A binder for this site on the AsnC/Lrp ligand binding domain-containing transcription regulator faced a mixed chemical problem. Hydrophobic side chains lay among glutamates and exposed backbone, and covering the former meant finding hydrogen-bond partners for the latter or leaving them access to water.

Target sequence: MNKVARGKRRWVGLTLVSETSSRSDCEEIFAELLRGIEWKLYDFVVEDGGLIKAIVRVGLSDWEEAIGRLNSHEFCETVTTSGKIRLVRGRLGISRPPRRS

The starting design, a helical minibinder of 77 residues: SEELYRMFMKFPLEQVRVIIAFSERKLGRLARLLEANRGNGPRYADLMSQYQRADMILSVLRVVLARKEAEDRARNQ

Predicted structure:
Amino acid sequence: MNKVARGKRRWVGLTLVSETSSRSDCEEIFAELLRGIEWKLYDFVVEDGGLIKAIVRVGLSDWEEAIGRLNSHEFCETVTTSGKIRLVRGRLGISRPPRRS
Amino acid sequence: SEELYRMFMKFPLEQVRVIIAFSERKLGRLARLLEANRGNGPRYADLMSQYQRADMILSVLRVVLARKEAEDRARNQ
């Protein structure tokens, strides 16, 4: 049993600029940036003109390191973080209904 | 850089404005981090590299914006 809140996690809301905007391409970018950090891509929304809004989950102990790495990419910027993904969705303006695909 | 120019020219005008606002916020944050890290040589060098890239990107975006705004004005004449 973990003494640190192991069940705690941070959802990181971000924007990414990319000419080709596939989920798999973005996962490759995140895999490189977050090498050695446990992460998972949750939300992925491509807006008109190729601007991507995405949400990545990381562990609580890794989130500051993850923020730094994500922001080091010239076309990526973290916007907000929260322990609640719904708050991140709201802050990013992601409005898709959660239970209805 | 010609590759960046060509990439940004593919975006609609309104999206170029969004990306400029994104880049301006990033430069502002990097400027504050540079100031806060003047005594940390390796960190400062990394932040300076990020700042220089962001600054170059923003300068390309401003050229793209000027062209797209001119094209938009021509269409609305």

All structures and binding effects described here were model predictions rather than experimental findings. Each variant was built on the best design so far, called the baseline, and compared with it.

The first variant combined F to W at position 8 with F to Y at position 22, and was flagged as probably far looser than the baseline. Binder F8, in helix 1, had packed against target F75, and F22, in helix 2, against target F75, C76 and E77. Both replacements added bulk, but no reliable pose emerged to show whether either caused crowding. Neither was kept.

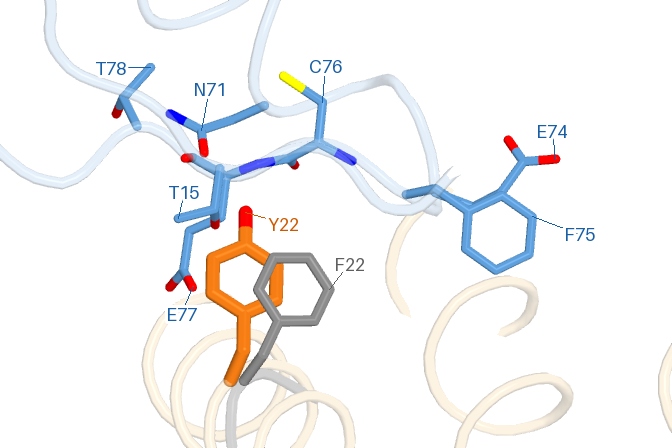
F to Y at position 22 near target F75, C76 and E77, with the old side chain gray, the new one orange and target residues blue. Only one of the repeated predictions is pictured each time, with dashes for its possible hydrogen bonds; some don't hold up in repeat predictions, and the text doesn't count them.

Pairing F to W at position 8 with Q to H at position 50 made predicted binding much weaker. Binder Q50, in helix 3, had rested against target S72, and the variant could not be placed with confidence. The recurring tryptophan was a suspect, though never tested alone. Both edits were dropped.

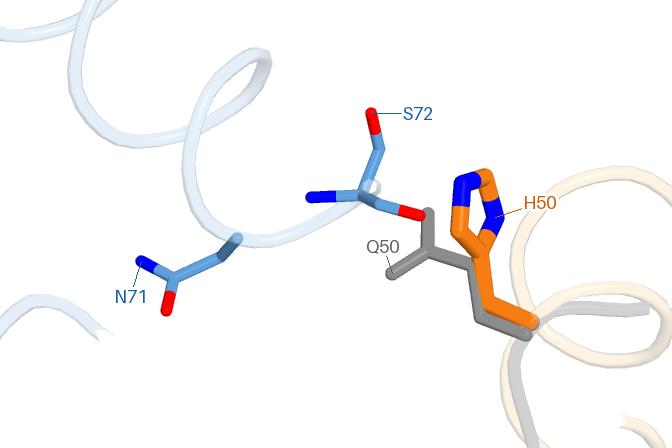
Q to H at position 50, beside target N71 and S72.

Judged against the baseline, K to L at position 26 with R to K at position 53 conferred greatly diminished binding in the model. Binder K26, in helix 2, had hydrogen-bonded to the backbone of target N71, H73 and C76, while R53, in helix 3, formed a salt bridge with target E74. A leucine side chain cannot donate hydrogen bonds, a plausible cost, although this rejected variant gave no dependable pose.

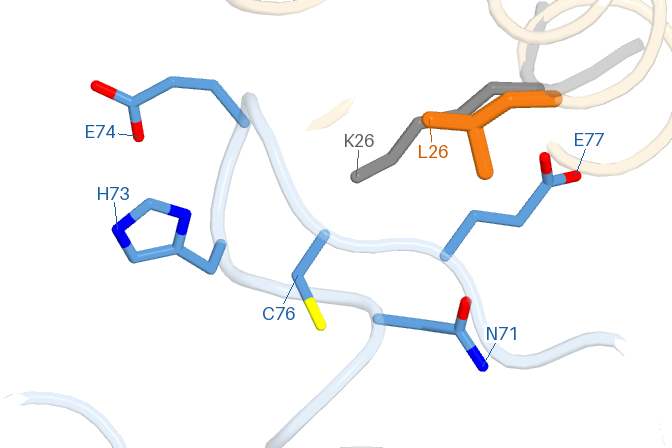
K to L at position 26, with target N71, H73 and C76.

When K to Q at position 26 and R to V at position 53 went into the binder, predicted affinity fell steeply. Glutamine can donate hydrogen bonds but lacks lysine's charge, and valine cannot form a salt bridge with target E74. Either loss could have mattered, and the pose was too uncertain to tell. The baseline stood.

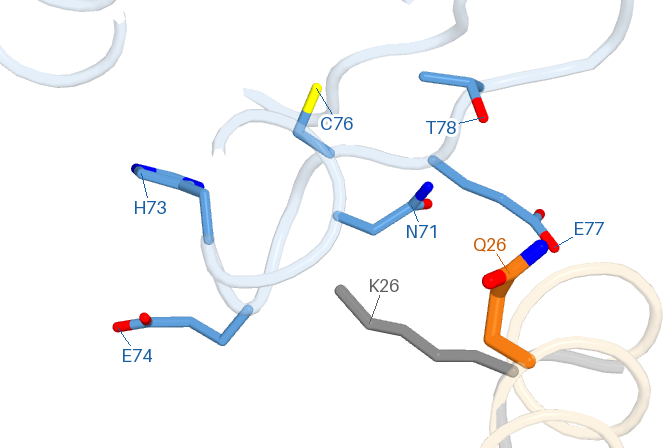
K to Q at position 26, near target N71, H73, E74 and C76.

With F to L at position 8, the binder likely ranked alongside the baseline. Leucine only grazed target F75, and the salt bridge from binder K10 to target E19 disappeared. An aromatic ring therefore seemed dispensable at position 8, but the edit offered no advantage and was left out.

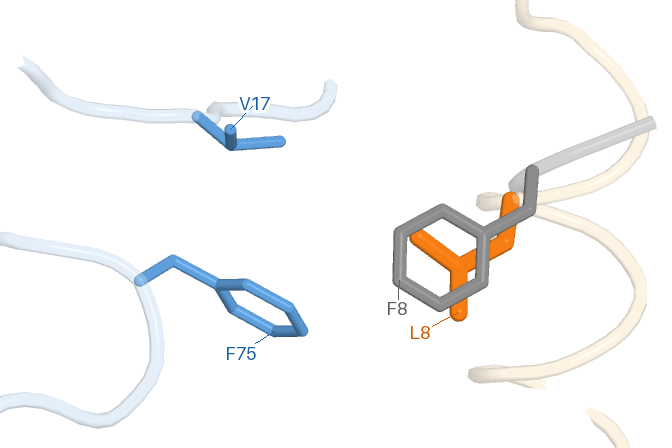
F to L at position 8, with target V17 and F75.

F to Y at position 8 plus Q to R at position 15 came out as probably looser than the baseline. Binder Q15, in helix 2, had lain against target G49. The edits introduced a long cation there and a hydroxyl on a ring that had met target F75. Without a trustworthy pose the cause stayed open, and both were discarded.

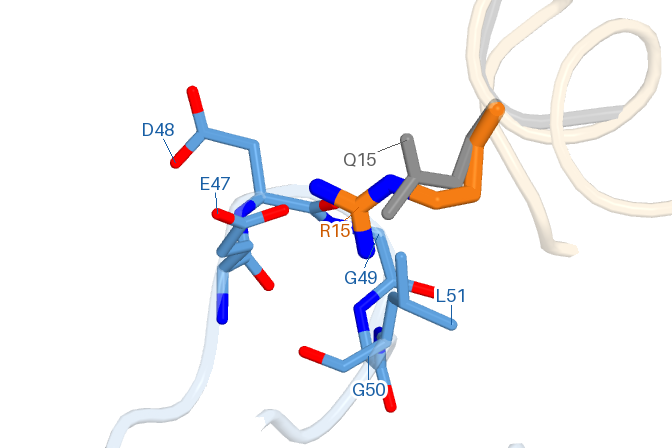
Q to R at position 15, near target D48, G49 and G50.

I to M at position 19 together with A to V at position 54 made computed binding much stronger. In helix 2, binder I19 had touched target V17, whereas the flexible methionine reached target F75. In helix 3, valine brushed target E74 where alanine had made no steady contact. Binder V18 gained contact with target G49 as F11 lost it, and binder M7 and K10 let go of target E19. Neither edit could be credited alone, and both entered the baseline.

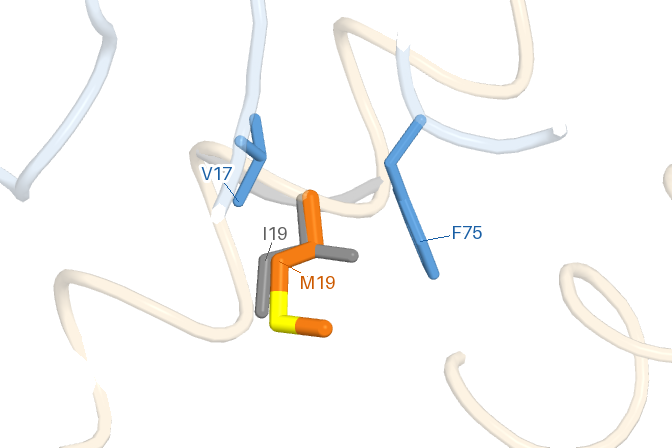
I to M at position 19, with target V17 and F75.

Against this new baseline, Q to E at position 50 conferred sharply diminished predicted binding. Glutamine had lightly touched target N71 and S72, while glutamate found no steady partner. Binder V18 lost its packing on target G49 and L51, and F22 on target E77, though other contacts formed, including binder K10's salt bridge to target E19. Repulsion from an already acidic surface was a reasonable inference, and glutamine stayed.

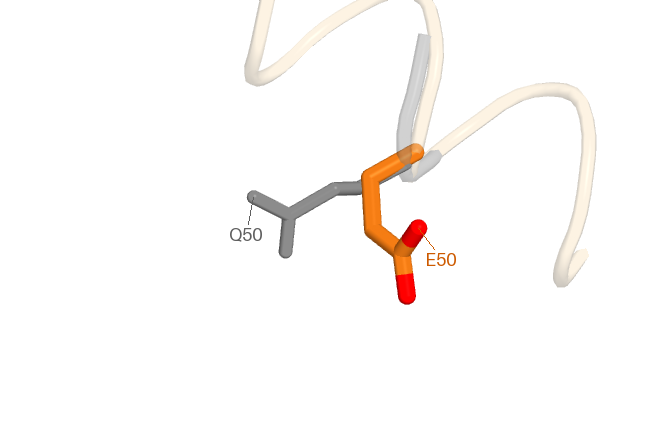
Q to E at position 50 of the binder.

Putting in F to K at position 22 sent expected affinity far down. The binder's ring had nestled among target T15, V17, F75, C76 and E77. No convincing pose was found, but a flexible, charged chain was presumably a poor substitute for a broad nonpolar face. Phenylalanine was retained.

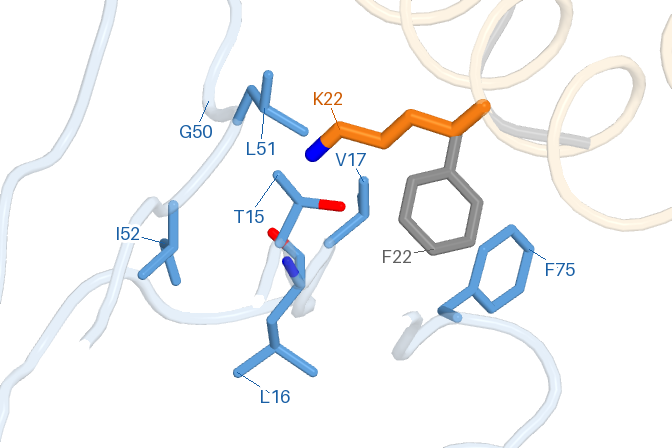
F to K at position 22, near target T15, V17 and F75.

With F to I at position 8 and K to R at position 26, the binder likely ranked far below the baseline. Isoleucine still met target F75, and arginine kept lysine's backbone hydrogen bonds while adding bonds to target E74's backbone and to N71. Elsewhere, binder V18 left target L51, and binder R29 lost its bond to the backbone of target T78. These contacts did not clearly explain so large a drop. Neither edit was carried forward.

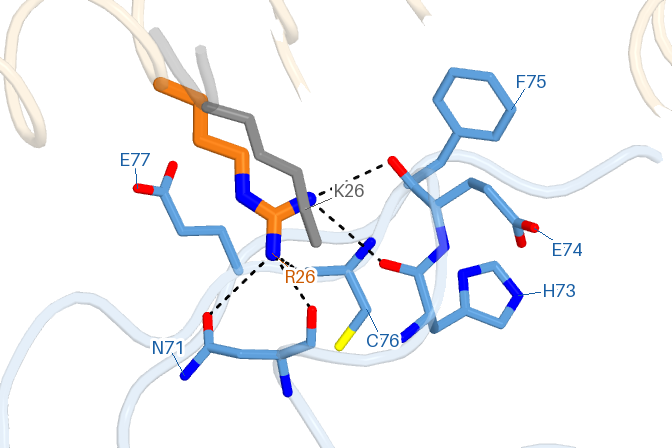
K to R at position 26, with target N71, H73, E74 and C76.

L to Y at position 4 with K to R at position 10 was flagged as probably tighter than the baseline. Neither of these helix 1 positions had held a steady target contact in that baseline. Now the tyrosine hydrogen-bonded to target E74, the arginine formed a salt bridge with target E19, and binder M19 also reached target V17. Longer donors apparently suited these glutamates, though their separate contributions were unknown. Both edits joined the baseline.

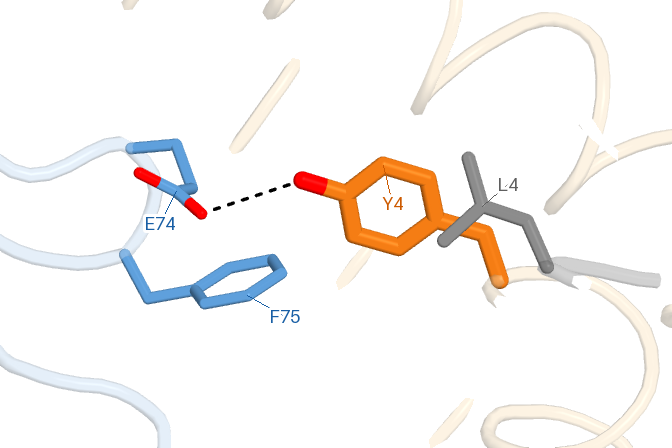
L to Y at position 4, beside target E74 and F75.

M to T at position 19 made modelled binding stronger. Threonine kept the contact with target V17 and gave up that with F75, while binder F11 gained packing against target V17, and binder Q15 against target G49. The smaller side chain may have let its neighbours settle closer. This variant became the baseline.

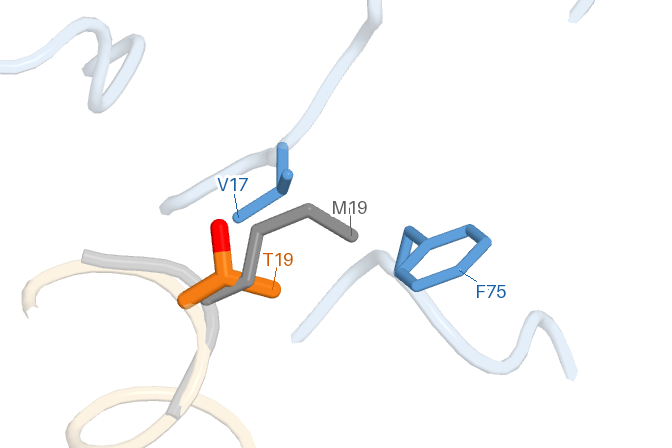
M to T at position 19, with target V17 and F75.

Judged against that baseline, R to V at position 29 conferred much poorer predicted binding. From helix 2, the arginine had formed a salt bridge with target E77 and hydrogen-bonded to both the backbone and side chain of target T78. Valine scarcely reached E77. The pose shifted, and the losses included binder R53's salt bridge to target E74, suggesting that R29 helped orient the whole binder. The edit was rejected.

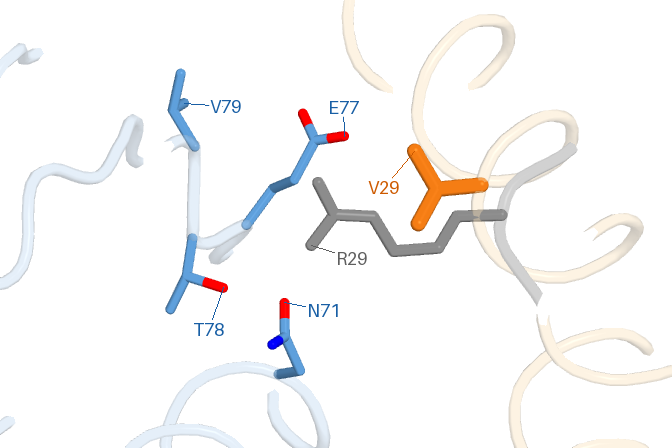
R to V at position 29, near target E77 and T78.

When R to N at position 10 and F to Y at position 22 were introduced, computed affinity fell a long way. Asparagine made only glancing contact with target E19, ending the salt bridge. Tyrosine hydrogen-bonded to the backbone of target T15, F75, C76 and E77, but those bonds may not have repaid the cost of taking its hydroxyl out of water. Either edit could have been responsible, and neither was kept.

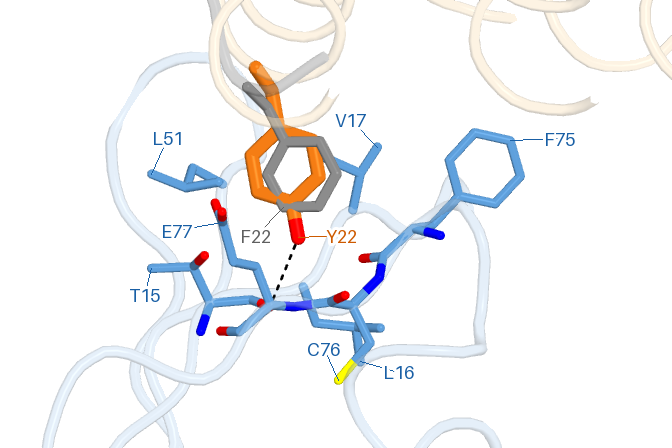
F to Y at position 22, among target T15, V17, F75, C76 and E77.

With R to D at position 10 and F to I at position 22, the binder likely ranked far beneath the baseline. Aspartate put a negative charge near target E19, presumably turning attraction into repulsion. Isoleucine packed only against target L51, abandoning the patch that the ring had covered. The baseline was unchanged.

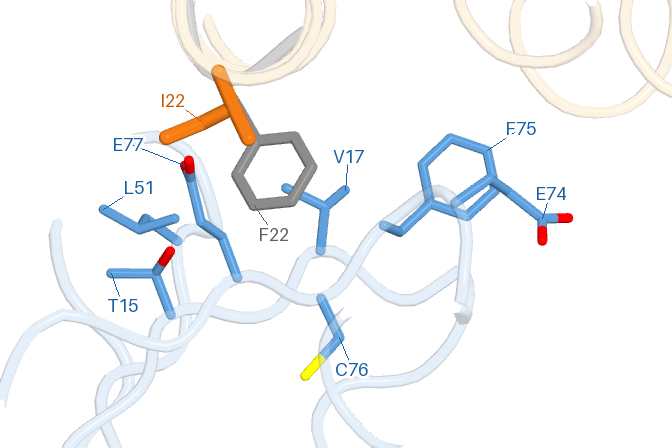
F to I at position 22, with target V17, L51 and F75.

M to L at position 7 was flagged as probably indistinguishable from the baseline. From helix 1, leucine lay against target E19 and F75 just as methionine had, so either medium-sized hydrophobic chain seemed adequate. Methionine remained.

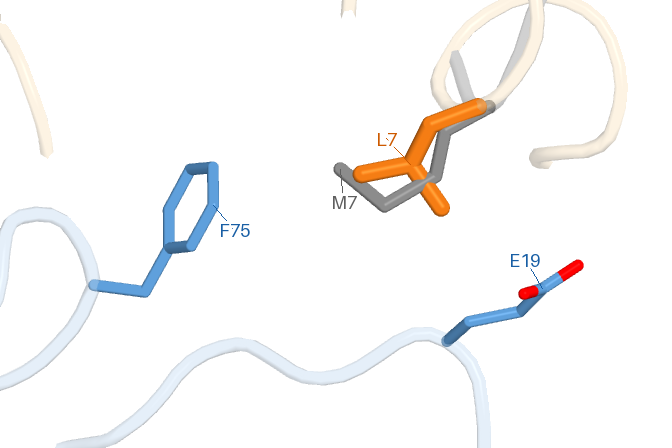
M to L at position 7, beside target E19 and F75.

Q to E at position 15 with F to H at position 22 made predicted binding far weaker. Binder Q15 had hydrogen-bonded to the backbone of target S18 and leaned on target G49. Glutamate lacks the amide's donor, and histidine offered a smaller, more polar ring to target V17 and F75. These explanations remained tentative without a credible pose, and both edits were set aside.

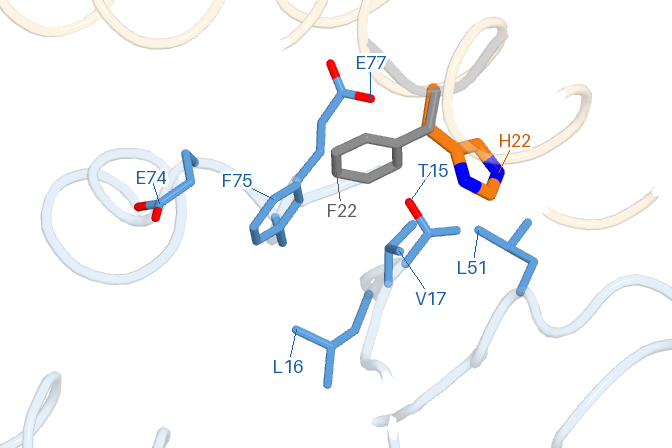
F to H at position 22, near target T15, V17 and F75.

The best design overall carried L to Y at position 4, K to R at position 10, I to T at position 19 (by way of methionine) and A to V at position 54. It was predicted to bind far better than the start, with a confidently modelled interface.

Final sequence: SEEYYRMFMRFPLEQVRVTIAFSERKLGRLARLLEANRGNGPRYADLMSQYQRVDMILSVLRVVLARKEAEDRARNQ

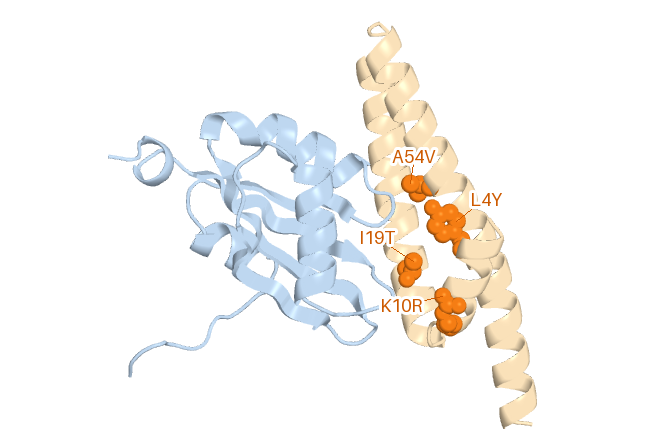
The final complex, with the target pale blue, the binder pale orange and side chains that differ from the start as orange spheres.

For this target, the predictions favored a nonpolar centre bordered by donors and positive charges. The centre was binder F22, spread across target V17, F75 and their neighbours, with binder M7, F8 and I57 also covering F75 and binder F11 and V18 packing nearby. Leucine was tolerated at position 7 or 8, and threonine was preferred to methionine at 19. Around the edge, the favored design paired binder R10 with target E19, binder Y4 and R53 with target E74, and binder R29 with target E77 and T78, while binder K26 and Q15 bonded to exposed target backbone.

The predictions most directly disfavored lysine at binder position 22, valine at 29 and glutamate at 50. Every other replacement of F22, and every replacement of K26, also ranked far lower, though always alongside a second edit. They thus favored preserving that ring and that lysine, avoiding new acids near the target's glutamates, and treating extra hydrogen bonds as no guarantee of a better design.